# Mutating a minibinder against UPF0297 protein Lreu_0534

The target is UPF0297 protein Lreu_0534 from Limosilactobacillus reuteri.

Target sequence: MATNDKTMFFDFGQERQEDIKQTLKTVYESLEEKGYNPINQIVGYLLSGDPAYIPRLNDARNLIRQHERDEIIEELVRSYLKNNGETK

Starting binder: NAANNNSSSAAAALRALIRYIIMMPALMGLVEILREMGIPVSERQIEEAKETIEKEYERDLEEAAQQ

A model of the two together, with the target as the first chain:
């Protein structure tokens, strides 16, 4: 079954969302393993831009830096607004 | 005097407010995404993150007032 590219134009947002979700999962797990509140550390990173909020464990610091902070924030807000605005 | 600093200070304060307003729904979106992935985000984790957003906003306002 090789149908992954049938909706390439429609899938741009979906693939980006999945990449960001995977990054957030790895970052969460690394922060939890280090004993941090992962939510707080991710928010601190997004607010400050300081990569020291994110550990190097599991390559998490490099992974989160592969996306622009604005891109991550936009995806977070878009997810929130879509879930709260789709009540039809 | 203060008129010059008011213009620059007002712009900095506006940017801080916009960031604060955006980060609250961003925080909730983050929580929602993690829950979709099966991660049980606790109320304490959310509350601590809200405190971080508030503290950074207060810091931004103090810096804007000094500009």
């Amino acid at each position: 079954m090789a149908t992954n590219d049938k909706t390439m134009f429609f899938d741009f947002g979906q693939e980006r969302q999945e990449d960001i979700k995977q990054t957030l999962k790895t970052v969460y797990e690394s922060l939890e393993e280090k004993g941090y509140n992962p939510i707080n550390q991710i928010v601190g990173y997004l607010l400050s831009g300081d990569p020291a909020y994110i550990p190097r464990l599991n390559d998490a610091r490099n992974l989160i830096r592969q996306h622009e902070r604005d891109e991550i924030i936009e995806e977070l807000v878009r997810s929130y607004l879509k879930n709260n605005g789709e009540t039809k | 005097n203060a008129a010059n600093n008011n213009s620059s200070s007002a712009a900095a304060a506006l940017r801080a407010l916009i960031r604060y307003i955006i980060m609250m729904p961003a925080l909730m979106g983050l929580v929602e995404i993690l829950r979709e992935m099966g991660i049980p985000v606790s109320e304490r984790q959310i509350e601590e993150a809200k405190e971080t957003i508030e503290k950074e906003y207060e810091r931004d306002l103090e810096e804007a007032a000094q500009q």

All structures and effects on binding are computed, not measured, and reflect how a structure prediction model judges the interface.

## Trial 1: E32R/I39L

E32R/I39L slightly improves predicted binding. In the binder's first helix, E32 hydrogen-bonds to target N83, whereas R32 only grazes target S79. In the loop, L39 keeps the contact with target Y28 and adds K25, while binder P40 gains a backbone hydrogen bond to Y28. A better-seated loop may explain the gain, though neither mutation is tested alone. This design becomes the baseline, the running best on which further mutations are made.

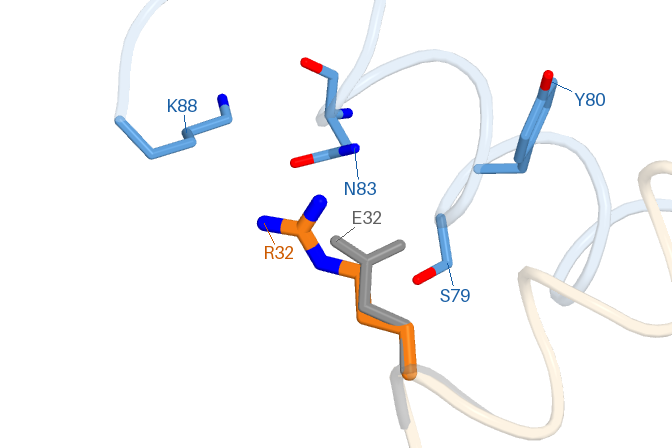
E32R near target S79, Y80, N83 and K88, with the old side chain gray, the new one orange and target residues blue. In every panel, a dashed line is a polar contact in that particular model; the text goes by what most predictions agree on, which may be fewer bonds.

## Trial 2: M28N/G29S/L30Y

The M28N/G29S/L30Y variant is predicted to bind far worse and is dropped. In the baseline's first helix, M28 rests on target Y80, G29 lies close to the target surface, and L30 sits among target L24, I39, I42 and L76. The variant cannot be placed reliably. Tyrosine may be too large and polar for that hydrophobic pocket, but either neighbouring mutation could contribute.

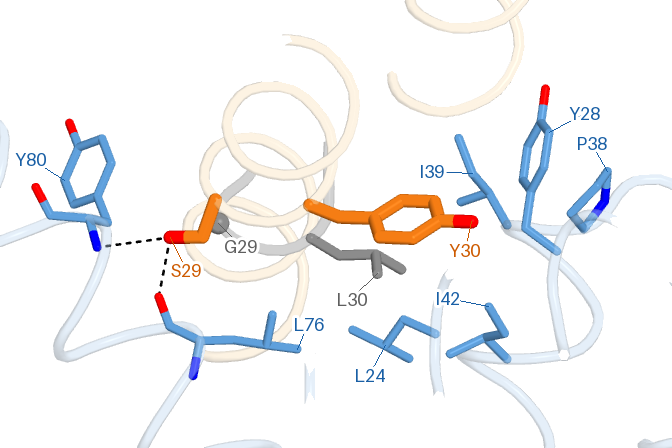
L30Y and G29S with target L24, Y28, I39, I42, L76 and Y80.

## Trial 3: S7N/R15Q

With S7N/R15Q, predicted binding is essentially unchanged, and the baseline stays. Neither first-helix position touches the target consistently, before or after, which probably explains why these polar swaps are tolerated.

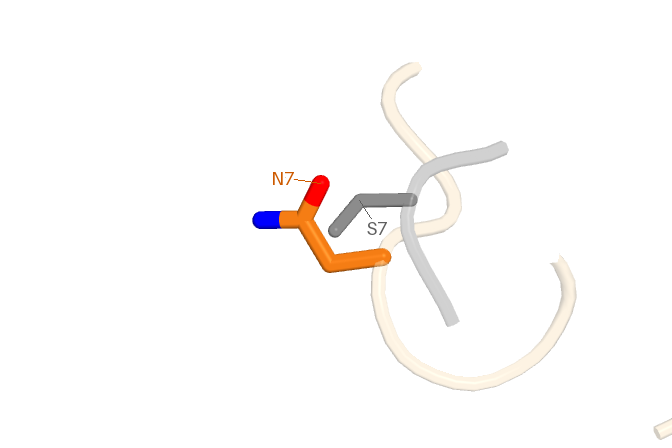
S7N, with the old binder laid onto the new pose and no target residue close enough to draw.

## Trial 4: S7N/L34F

S7N/L34F leaves predicted binding about the same and is not kept. Binder position 7 still makes no lasting contact. In the first helix, L34 touches target L24 and Y28, and the larger F34 also reaches target I39 and I42. The ring appears to fit this hydrophobic patch, yet wider contact brings no clear benefit here.

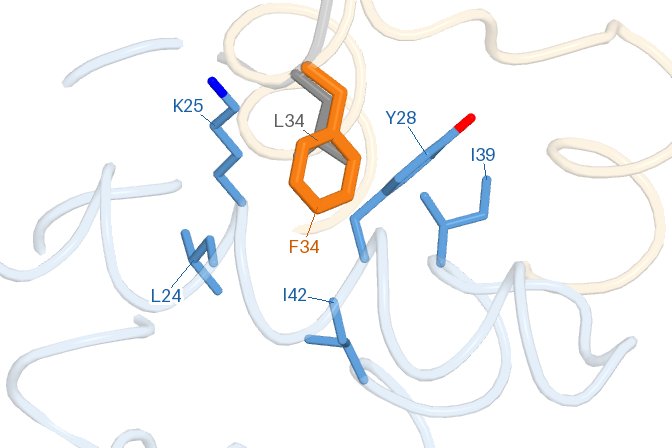
L34F beside target L24, K25, Y28, I39 and I42.

## Trial 5: L34F/E36D/E51R

Predicted binding is slightly improved by L34F/E36D/E51R, and all three mutations enter the baseline. Binder F34 again extends to target I39 and I42, while binder positions 36 and 51 make no persistent contact in either form. It is tempting to credit the ring, but it gave no clear gain alongside S7N, so the improvement belongs to the combination.

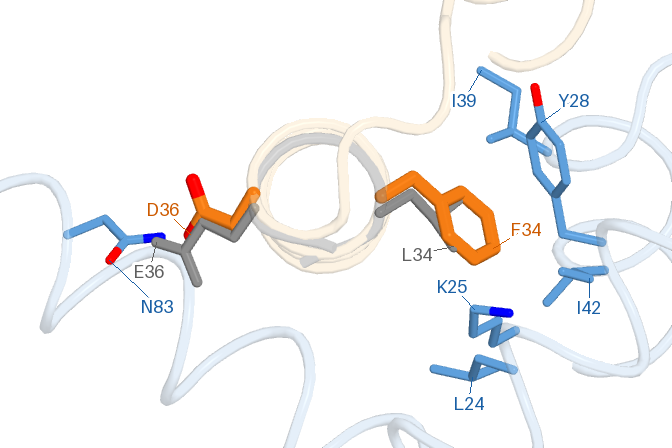
L34F and E36D with target L24, K25, Y28, I39, I42 and N83.

## Trial 6: L27F/A49I

L27F/A49I greatly reduces predicted binding, so the baseline stands. Binder L27 in the first helix touches target I39, and binder A49 in the second touches target I39 and N40. Both replacements keep those partners and add target V43. Elsewhere, however, binder R19 and M23 lose their packing with target L47 and L46, respectively. The extra bulk may shift the helices out of their seat.

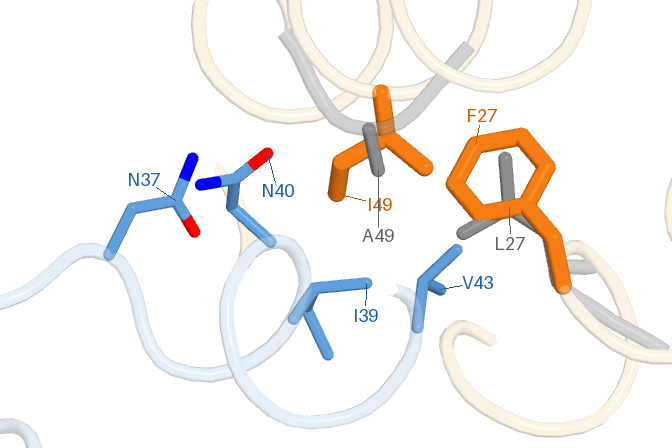
A49I and L27F near target N37, I39, N40 and V43.

## Trial 7: M28S/D36S/T52Y

The design carrying M28S/D36S/T52Y is predicted to bind about as well as the baseline and is not adopted. Binder S28 still meets target Y80, and S36 brushes target K88. In the second helix, T52 hydrogen-bonds to target N40; Y52 instead lies against target V43, G44 and L47 and hydrogen-bonds to target Y53. Gains and losses may cancel.

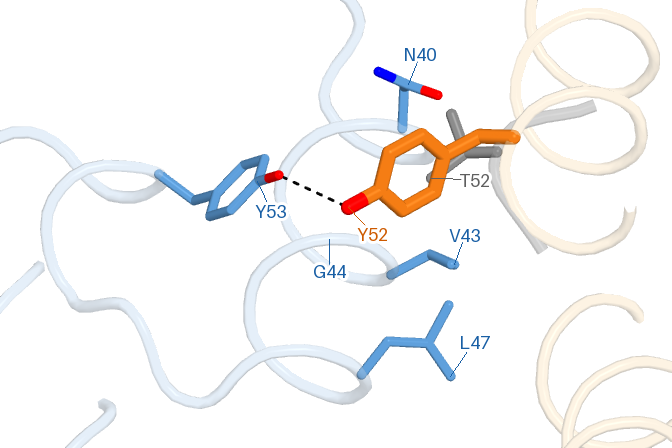
T52Y with target N40, V43, G44, L47 and Y53.

## Trial 8: P40Q/A49Y

Predicted binding is sharply reduced with P40Q/A49Y, and the pair is discarded. Loop residue Q40 retains the backbone hydrogen bond to target Y28. Binder Y49 trades target I39 for V43, while binder R19 loses its packing with target L47, and M23 parts from target L46 and I73. The resemblance to trial 6 suggests that position 49 has little room, although neither trial isolates it.

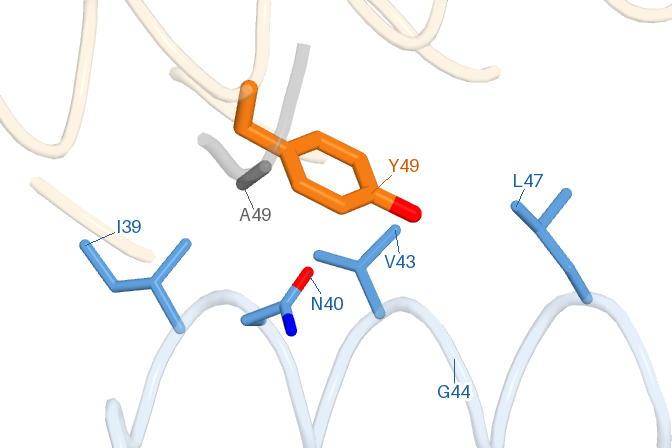
A49Y among target I39, N40, V43, G44 and L47.

## Trial 9: F34N/M37Y/T52S

With F34N/M37Y/T52S, the design is predicted to bind much worse, and the baseline is retained. Before mutation, binder F34 covers target L24, Y28, I39 and I42, M37 lies along target K21 and K25, and T52 hydrogen-bonds to target N40. Afterwards, no dependable binding arrangement emerges. Putting polar asparagine on a hydrophobic patch is a plausible cause, but its effect cannot be separated from the others.

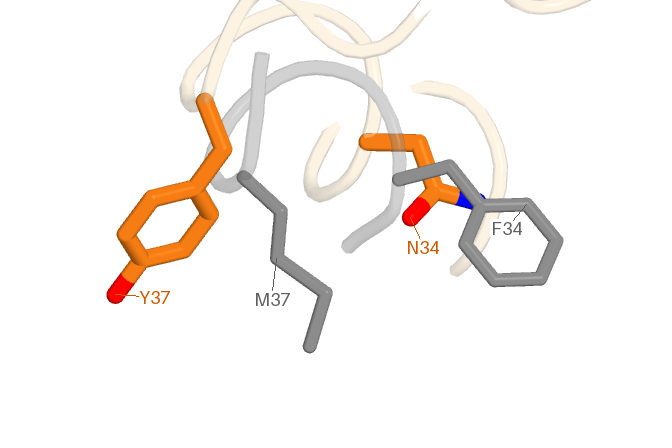
F34N and M37Y, with the old binder overlaid on the new pose and no target residue near enough to show.

## Trial 10: M28I/Q45E

M28I/Q45E makes little difference to predicted binding and is left out. Binder I28 preserves the hydrophobic contact with target Y80. In the second helix, E45 loses the contact Q45 makes with target I39 but keeps the backbone hydrogen bond to target N37, a kind of bond that can survive a side-chain swap.

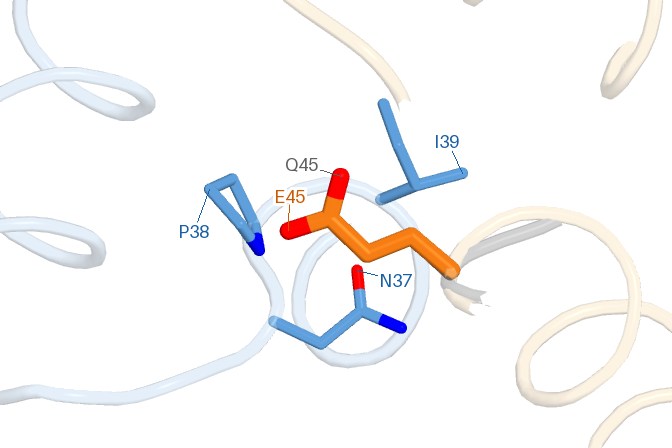
Q45E next to target N37, P38 and I39.

## Trial 11: N6P/K50R/E56Q

The N6P/K50R/E56Q variant is predicted to bind better and becomes the baseline. Binder positions 6 and 50 have no stable target contact before or after. In the second helix, Q56 leans on target L47 as E56 does, and binder E48 gains a hydrogen bond to target N40. A neutral amide may suit a leucine neighbour better than a charged carboxylate, but the contacts do not establish which mutation matters.

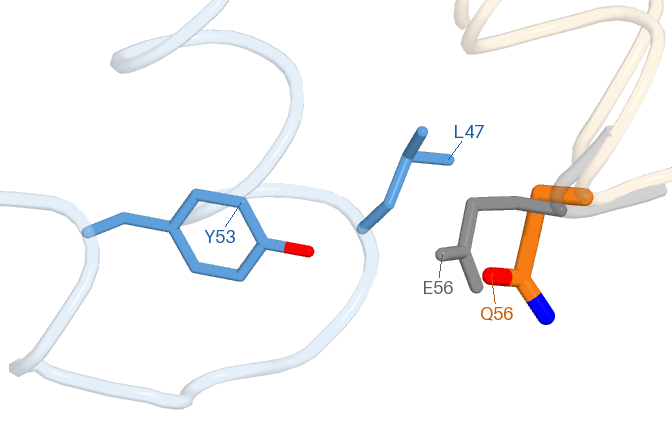
E56Q beside target L47 and Y53.

## Trial 12: G29I/T52D

G29I/T52D causes a large reduction in predicted binding and is rejected. In the baseline, G29 skims target L76, S79 and Y80, and T52 hydrogen-bonds to target N40. The variant's placement is too uncertain to yield contacts. Isoleucine may obstruct the close approach that glycine allows, consistent with trial 2, while aspartate may add a poorly accommodated charge.

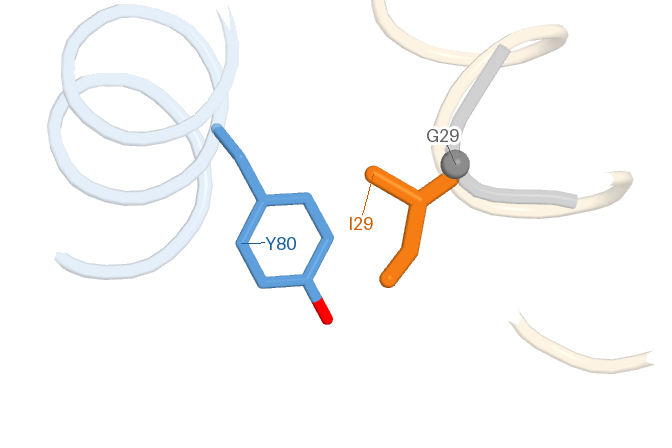
G29I near target Y80, with the old binder superimposed on the new pose.

## Trial 13: F34L/L39Y

Predicted binding is about unchanged by F34L/L39Y, so the baseline holds. Binder L34 keeps target Y28 but gives up L24, I39 and I42. In the loop, Y39 adds contact with target K25 and a hydrogen bond to target E29, while binder P40 loses its backbone bond to Y28. The new loop contacts may offset the losses.

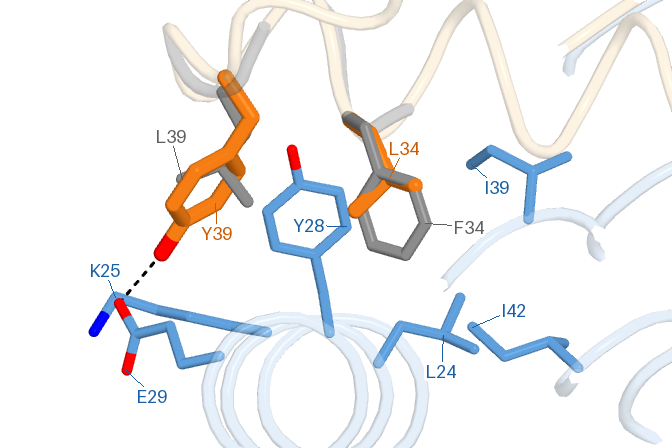
F34L and L39Y with target L24, K25, Y28, E29, I39 and I42.

## Trial 14: R19L/L39K

R19L/L39K has no clear effect on predicted binding and is not carried forward. Binder L19 still touches target L47 and removes a positive charge near target R69, but forfeits arginine's hydrogen bond to the L47 backbone. Binder K39 lies along target K25 and Y28 and forms a salt bridge with E29, while binder E48 loses its bond to target N40. Better charge pairing may be balanced by the lost hydrogen bonds.

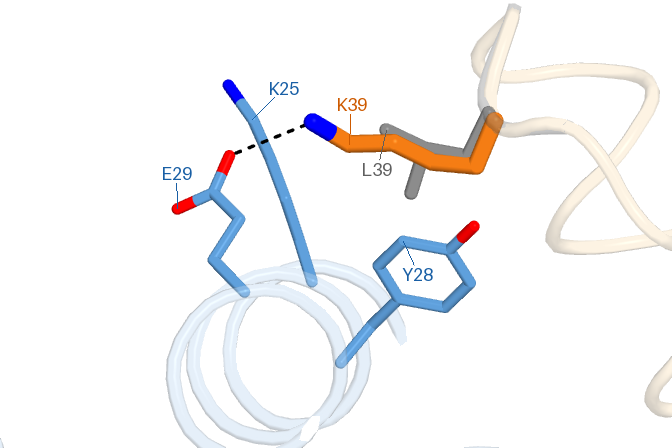
L39K with target K25, Y28 and E29.

## The final design

The best design comes from trial 11 and carries N6P/E32R/L34F/E36D/I39L/K50R/E51R/E56Q. It is predicted to bind far better than the start, with a confidently modelled interface.

Final binder: NAANNPSSSAAAALRALIRYIIMMPALMGLVRIFRDMGLPVSERQIEEARRTIEKQYERDLEEAAQQ

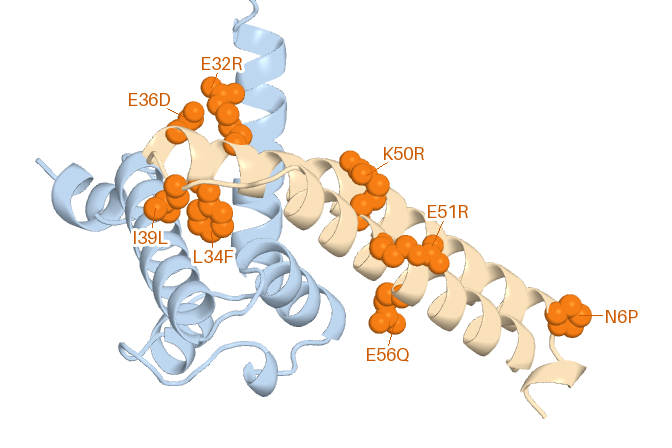
The final complex, with the target pale blue, the binder pale orange and side chains that differ from the start as orange spheres.

## What this target wants from a binder

The predictions favor a hydrophobic face on the binder's first helix. L30 and F34 cover the patch around target L24, I39 and I42, with leucine also workable at 34. Binder M23 meets target L46, L47 and I73, while P25, A26 and M28 cover target L76 and Y80, and I33 and M37 meet target K21.

Polar contacts border this face: binder Q45, E48 and T52 form hydrogen bonds around target N37 and N40, and neutral Q56 sits beside target L47. Binder position 39 accepts varied side chains that reach target Y28, and position 28 tolerates serine or isoleucine.

The predictions also favor keeping binder G29 and A49 small and avoiding tyrosine at 30 or asparagine at 34, though each warning is inferred from combined mutations. Added bulk is best avoided wherever new contacts come at the cost of the packing around target L46 and L47.